# Two binder helices against the loops of a C-deglycosylation enzyme beta subunit

The surface covered by this 73-residue minibinder was a patch of loops on the beta subunit of a C-deglycosylation enzyme from Micrococcales. It mixed aromatic and aliphatic side chains with acidic groups and accessible backbone. Nothing here was measured: the structures were computed, and every verdict on binding is a prediction.

Target sequence: MTFQGYMVQADSATTDGSTLRYIVRLPWYRSLPLSAVVVLAVEIDGREISGDLIRLEVNGGSYRIEDLAERWDDIWFVQDEATVAITDSTAAALHHAEITTVIDLRSPYILIGPERPLVTNTRSRQVFEIAQKVPTS

Starting binder: GYERYVQRFMIMHFDEFLEELMEEYGVSRKEIRRIFYRIKRELVKLLREKGLSRRELKREFHKLMRKVMRELR

Folding the sequences together gives this model.
């Protein structure tokens, strides 16, 4: 099984009109600290989403990519679902989209040279029908 | 320090028990997290108190995992 087909959960995209959300899993064979996540990038229908509009919701918290570097003791376990949350107003209004997600992981224990850790790159392109959450009122 | 070292050790070994804990013992994902940190705390304590070789740390880790699994029954 390649991580490209595993990282993004099919049919998981929802929107409440303000935030587009979909489910991701750690694209590695071992659990890693959140500080291992060095890139989280999203492109929707060919448009790059600004990083300040992207959050990773995991372990009960919501983080921008730059917030993750200090979280060395906060583990993302393999098979645990996390959520990518996007507060882009155009994206939050979509009913369907092609979403490309990139997650790069810096290994805390594999070196490929002197002081040069392994950095993985996992890219997933997923076509979603986006479930619309309807407010009760 | 001791916490980062033990954490890296646990990352290498704890995952081999994840499937068993979830499927055989019915442990929720939230409880998986609690077990991880419980064992980490115990190993850090042992390492700080006694100093352990890597082989000894692995042995203590397996003892703690078996203890936790017995408690889940």
């Amino acid at each position: 099984m390649t991580f490209q087909g595993y990282m993004v959960q099919a049919d998981s995209a929802t929107t409440d009109g303000s935030t587009l959300r979909y489910i991701v899993r750690l694209p590695w064979y071992r659990s890693l600290p959140l500080s291992a996540v060095v890139v989280l990038a999203v492109e929707i229908d060919g448009r790059e989403i600004s990083g300040d509009l992207i959050r990773l919701e995991v372990n009960g918290g919501s983080y921008r990519i730059e917030d993750l570097a200090e979280r060395w003791d906060d583990i993302w376990f393999v098979q645990d679902e996390a959520t990518v949350a996007i507060t882009d107003s155009t994206a939050a209004a979509l009913h369907h989209a092609e979403i490309t997600t990139v997650i790069d992981l810096r290994s805390p224990y594999i070196l490929i040279g002197p002081e040069r850790p392994l950095v993985t790159n996992t890219r997933s392109r997923q076509v979603f029908e986006i479930a619309q959450k309807v407010p009760t009122s | 320090g001791y916490e980062r070292y033990v954490q890296r050790f646990m990352i290498m070994h704890f995952d081999e028990f994840l499937e068993e804990l979830m499927e055989e013992y019915g442990v929720s994902r939230k409880e998986i997290r609690r077990i991880f940190y419980r064992i980490k705390r115990e190993l850090v304590k042992l390492l700080r108190e006694k100093g352990l070789s890597r082989r000894e740390l692995k042995r203590e880790f397996h003892k703690l995992m078996r203890k936790v699994m017995r408690e889940l029954r």

The binder's first helix lay along target residues R30, S31, W72, I75, F77 and Y109, while its second met N59 and the loop from D73 to D80. Each step made one or more replacements in the parent, the best design up to that point, and was compared with it.

## Step 1: R33M

R33M was predicted to impair binding severely. In the parent, this second-helix arginine formed a salt bridge with target D74, hydrogen-bonded to N59 and the I75 backbone, and rested against F77. Methionine offers length without the charge or hydrogen-bond donors, which probably explains why the variant could not be placed reliably.

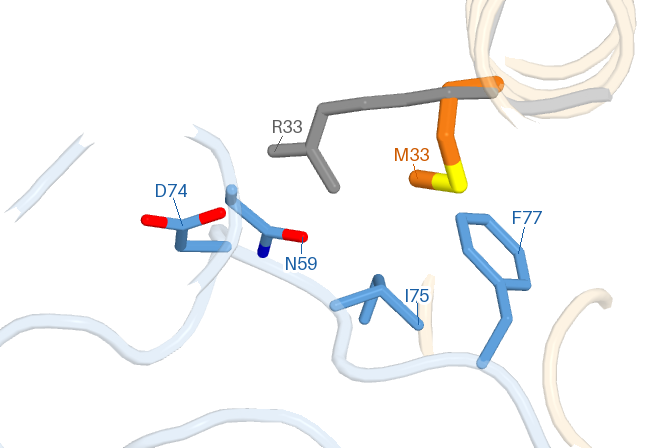
R33M overlaid on the parent's pose, with the old side chain gray, the new one orange and target N59, D74, I75 and F77 blue. The close-ups each come from a single predicted structure, whose polar contacts are dashed; the discussion ignores those that don't recur across predictions.

## Step 2: R33L

R33L also ranked far worse, and its binding mode was uncertain. Leucine might suit the ring of target F77, but it cannot pair with D74 or N59. Hydrophobic contact alone appeared insufficient here.

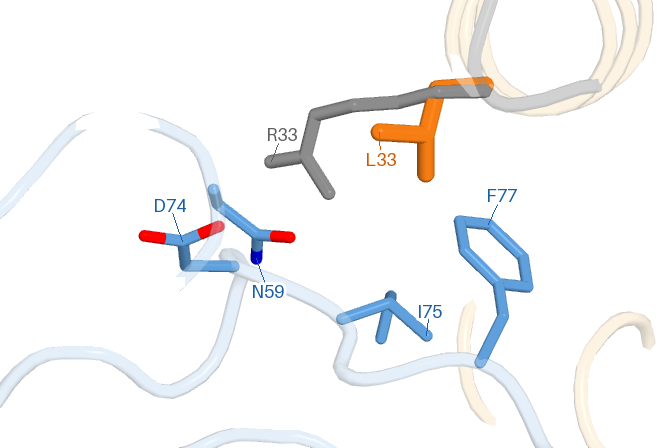
R33L overlaid on the parent's pose beside target N59, D74, I75 and F77.

## Step 3: I11N/M12E/R33M

Predicted affinity was far lower for I11N/M12E/R33M. On the first helix, I11 had leaned against target I75, and M12 had made a backbone hydrogen bond to R30. No dependable complex emerged, but R33M alone had been just as disruptive, so the effects of the polar replacements remained unknown.

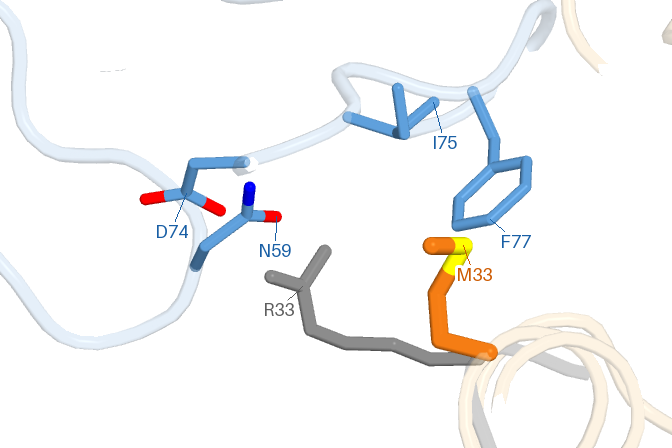
R33M from the triple variant, overlaid on the parent's pose near target N59, D74, I75 and F77.

## Step 4: Y37Q

Y37Q was computed to be unfavorable. The tyrosine had reached from the second helix to hydrogen-bond with the backbone of target D73 and I75. Glutamine can form such bonds too, but is shorter and more flexible. The pose became doubtful, suggesting that the ring's reach and rigidity mattered.

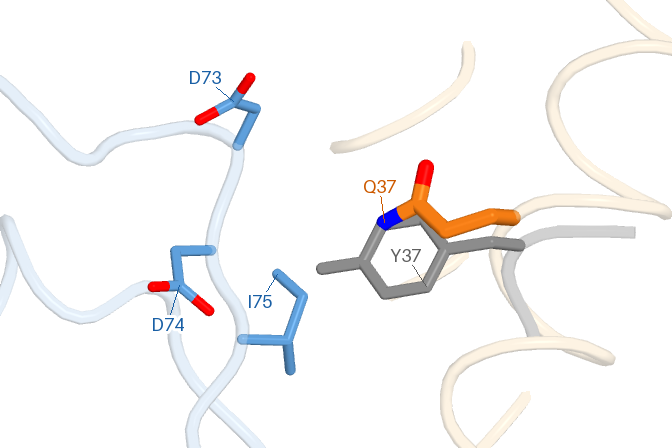
Y37Q beside target D73, D74 and I75.

## Step 5: R29P

R29P left predicted affinity about the same. The arginine, early in the second helix, had formed a salt bridge with target D80 and a hydrogen bond to the Q79 backbone, whereas proline merely grazed D80. Those bonds apparently added little, perhaps because water competed for them. The starting design remained the parent.

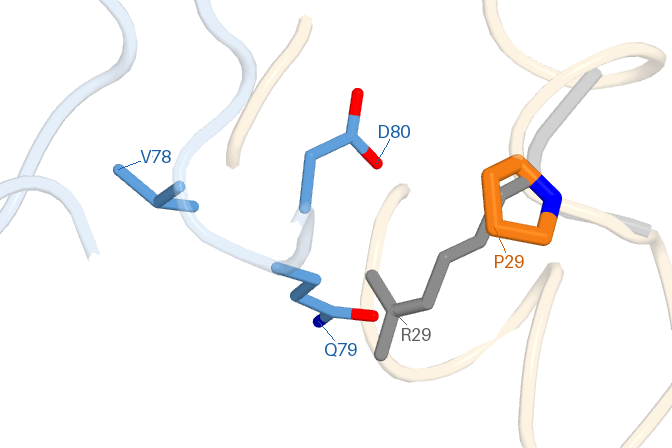
R29P beside target V78, Q79 and D80.

## Step 6: D15R/L18F/R29L

The combination D15R/L18F/R29L ranked far worse, with no trustworthy pose. Binder D15 had hydrogen-bonded to the side chain and backbone of target S31, and L18 had brushed S31 and V78. Since R29 had seemed dispensable, suspicion fell on the charge reversal at 15 or the added bulk at 18, though neither was isolated.

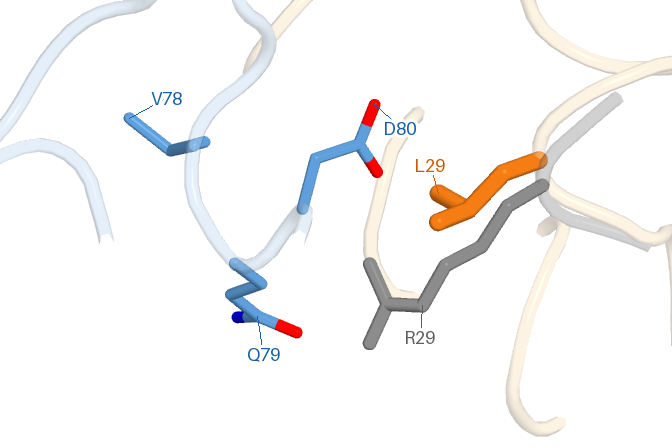
R29L from the triple variant, overlaid on the parent's pose near target V78, Q79 and D80.

## Step 7: I11L

I11L was predicted to improve binding. Isoleucine had touched only target I75, while leucine also reached S31 and Y109. Moving the branch one carbon away from the backbone probably let the same hydrophobic volume fit better between the loops, and leucine is also the better helix former. This variant became the parent.

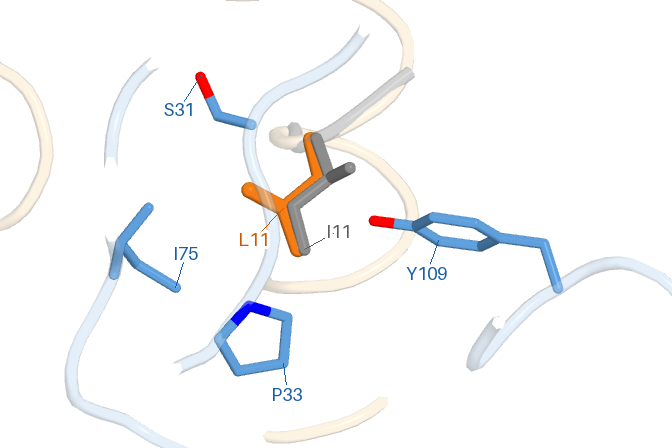
I11L among target S31, P33, I75 and Y109.

## Step 8: R29P/Y37R/K40H

R29P/Y37R/K40H was computed to be strongly unfavorable, and the binder's placement was unresolved. All lay on the second helix, where K40 had only skimmed target W72 and D73. R29P had been tolerated earlier, which pointed toward the histidine or the loss of the tyrosine that bonded to the target backbone.

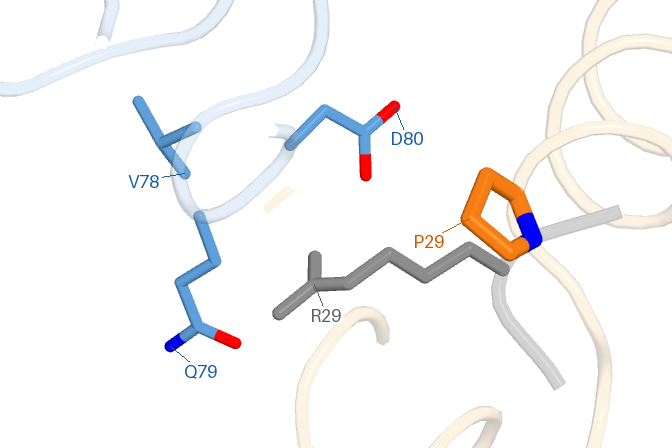
R29P from the triple variant, beside target V78, Q79 and D80.

## Step 9: Q7F/Y37Q/K40R

With Q7F/Y37Q/K40R, predicted affinity was much lower. Binder Q7 had hydrogen-bonded to the backbone of target W72, which a phenyl ring cannot do, while K40R preserved the charge near D73. Y37Q had already been unfavorable alone, but the uncertain complex did not reveal what the other replacements added.

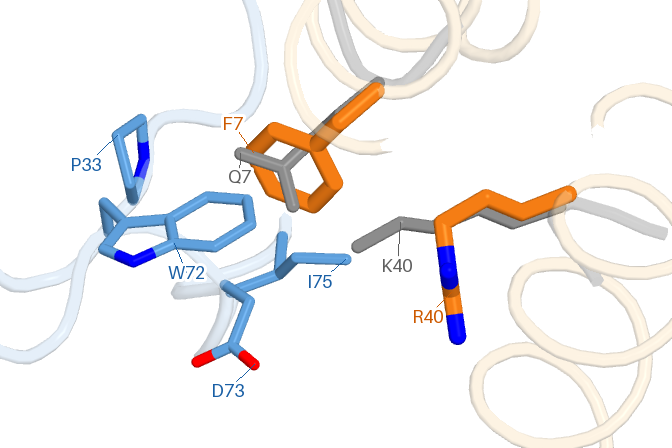
Q7F and K40R near target P33, W72, D73 and I75.

## Step 10: K40H

K40H ranked worse. Lysine had made only glancing contact with target W72 and D73, and histidine kept no lasting contact. So small a change in contacts did not explain the result, although the shorter, mostly neutral histidine may have lost a longer-range attraction to the acidic loop.

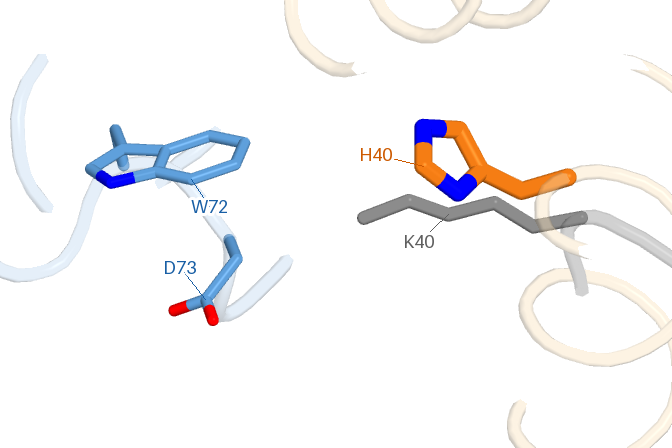
K40H near target W72 and D73.

## Step 11: Q7V

Q7V made little difference to predicted binding. Valine rested against target W72 in place of the glutamine's backbone hydrogen bond and I75 contact. Binder L11 traded target S31 for L32 and P33, and binder E3 came near the like-charged D73. Gains and losses may have cancelled, and the parent was retained.

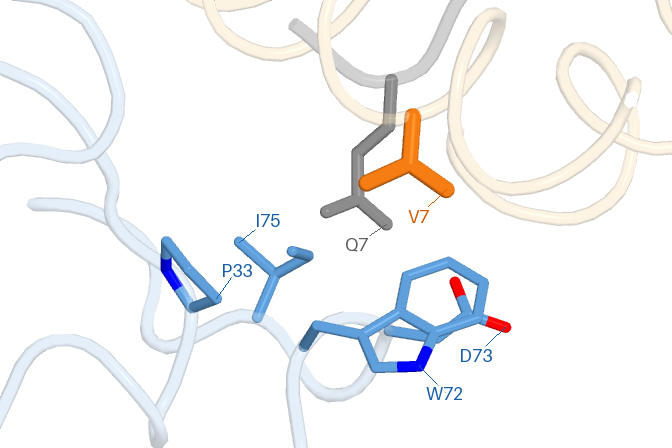
Q7V near target P33, W72, D73 and I75.

## Step 12: D15P

D15P was predicted to impair binding greatly. Proline cannot reproduce the aspartate's hydrogen bonds to target S31, and it tends to kink a helix. Either effect could explain why the binder no longer had a well-defined position.

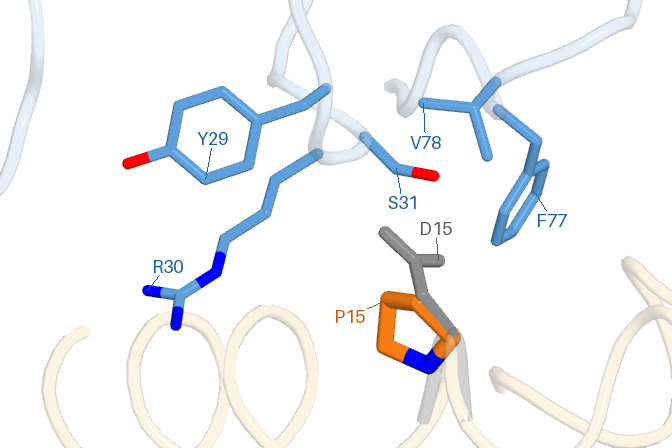
D15P overlaid on the parent's pose near target Y29, R30, S31, F77 and V78.

## Step 13: L11Y/L18V/F36R

L11Y/L18V/F36R ranked far below the parent and gave no credible complex. Tyrosine may have crowded the space among target S31, I75 and Y109, while valine shortened a marginal contact at 18. Arginine put a charge where binder F36 had covered the hydrophobic target residues I75 and F77. Their separate costs were unknown.

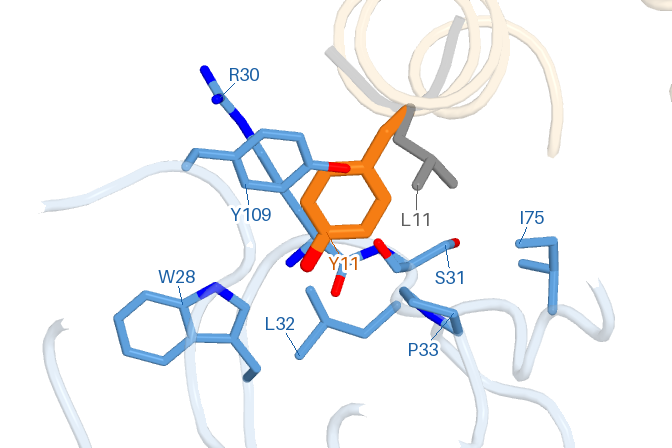
L11Y from the triple variant, overlaid on the parent's pose near target S31, P33, I75 and Y109.

## Step 14: L11I/R33T/Y37N

Predicted affinity was far lower with L11I/R33T/Y37N. The variant undid the favorable leucine and shortened the side chains that had bonded to target N59 and the D73 to I75 stretch. Threonine and asparagine are polar but probably lacked the reach, and the pose was unreliable.

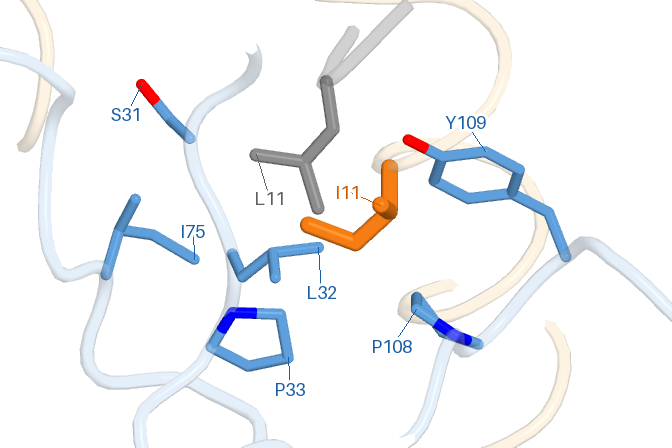
L11I from the triple variant, among target S31, L32, P33, I75, P108 and Y109.

## Step 15: R8A

R8A ranked about level with the parent. This first-helix arginine had lain against target Y109, and alanine made no persistent contact. The interaction therefore seemed peripheral, and the parent stayed unchanged.

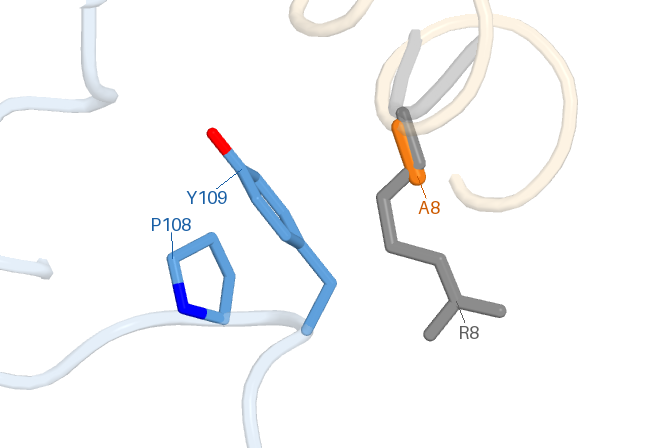
R8A near target P108 and Y109.

## Step 16: M22R/I32V/F36W

M22R/I32V/F36W was predicted to improve binding greatly, and became the parent. On the first helix, M22 had scarcely reached target Q79, whereas arginine formed a salt bridge with D80 and a hydrogen bond to the V78 backbone. On the second, V32 met target F77, which I32 had not steadily done, and tryptophan presented a broader ring to I75 and F77.

Other contacts shifted too. Binder L18 settled against target F77, L11 exchanged S31 and I75 for P33, Q7 lost I75, and E3 approached D73. Better coverage of F77 and the new charge pairing plausibly both helped, but no replacement was tested alone.

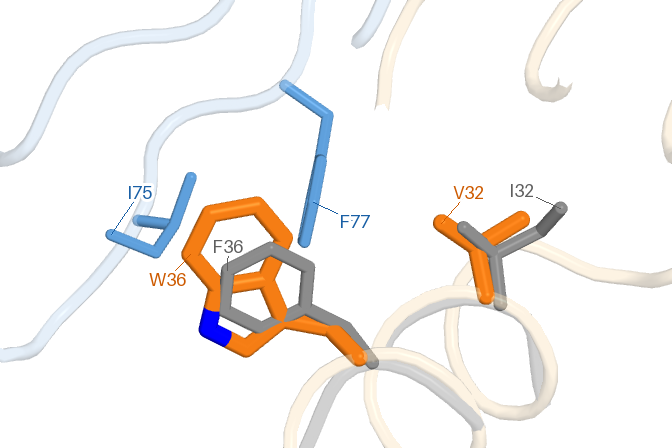
F36W and I32V beside target I75 and F77.

## Step 17: K40N

K40N was computed to be unfavorable. In the new parent, the lysine formed a salt bridge with target D73, while asparagine had no stable partner. The like-charge approach of binder E3 to D73 also vanished, without rescuing the variant. As with histidine, losing a long, positive side chain seemed the likely cost.

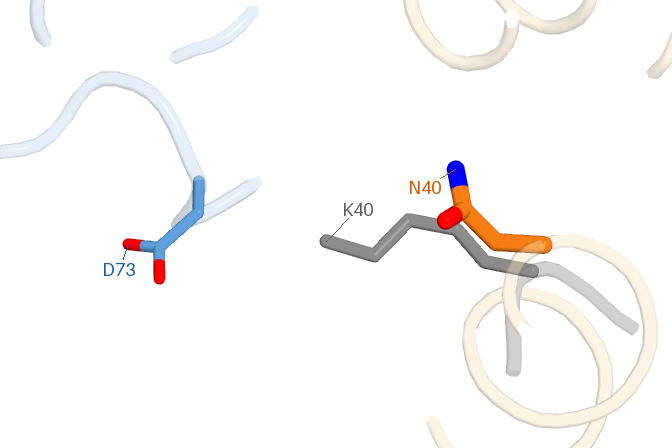
K40N near target D73.

## Step 18: Q7V/R29P/K50Y

Predicted affinity was essentially unchanged by Q7V/R29P/K50Y. Valine again swapped a hydrogen bond for nonpolar contact with target W72, which binder E3 now touched as well. Proline weakened the contact with target D80, and neither residue at binder position 50 engaged the target. The replacements were not carried forward.

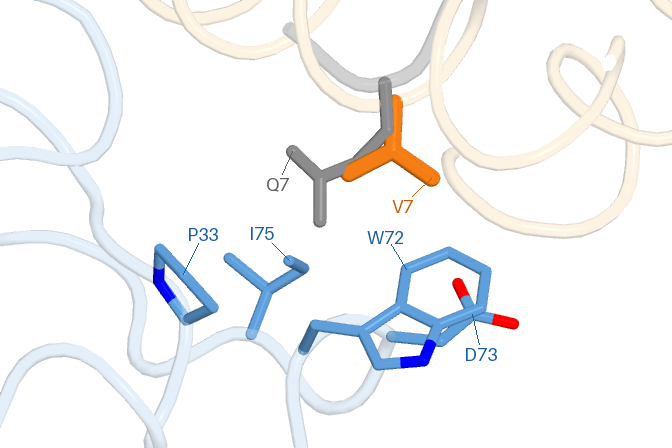
Q7V from the triple variant, near target P33, W72, D73 and I75.

## Step 19: L11V/L18F/R33P

L11V/L18F/R33P ranked far worse, with an indeterminate binding mode. Valine shortened the side chain that met target P33, P108 and Y109, and phenylalanine added bulk beside F77. Proline removed the arginine's polar network and may have distorted the second helix. Earlier results made R33P a strong suspect without clearing the others.

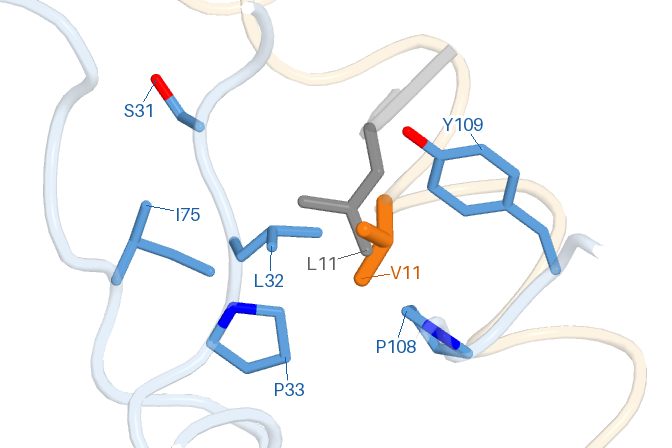
L11V from the triple variant, among target S31, L32, P33, I75, P108 and Y109.

## The resulting design

The best design came from step 16 and carried I11L/M22R/I32V/F36W. It ranked far better than the start, and its interface was predicted with confidence.

Final binder: GYERYVQRFMLMHFDEFLEELREEYGVSRKEVRRIWYRIKRELVKLLREKGLSRRELKREFHKLMRKVMRELR

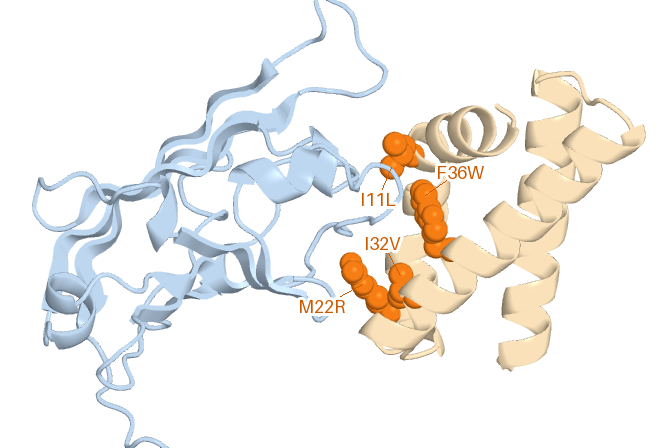
The whole final complex, with the target pale blue, the binder pale orange and the side chains that differ from the start as orange spheres.

## What this target wants from a binder

The predictions favored long side chains that bonded to the target's acidic loop. Binder R33 was the clearest case, linking target N59, D74 and the I75 backbone; every variant without it ranked far worse. Binder Y37 suited the neighboring backbone, and K40 supplied a positive charge near D73. On the first helix, D15 paired with target S31, although the evidence for it came only from a proline and a combined replacement.

Nonpolar contact completed the predicted interface. Leucine was preferred to isoleucine at binder position 11, finally lying against target P33, P108 and Y109. Binder F14, L18, V32 and W36 surrounded target F77, with W36 also covering I75. R22, V32 and W36 were favored as a set, the arginine engaging target D80.

Binder positions 7, 8, 29 and 50 tolerated some change despite the bonds that Q7 and R29 had made. The predictions argued against hydrophobic residues at 33, shorter or neutral side chains at 37 and 40, and proline at 15.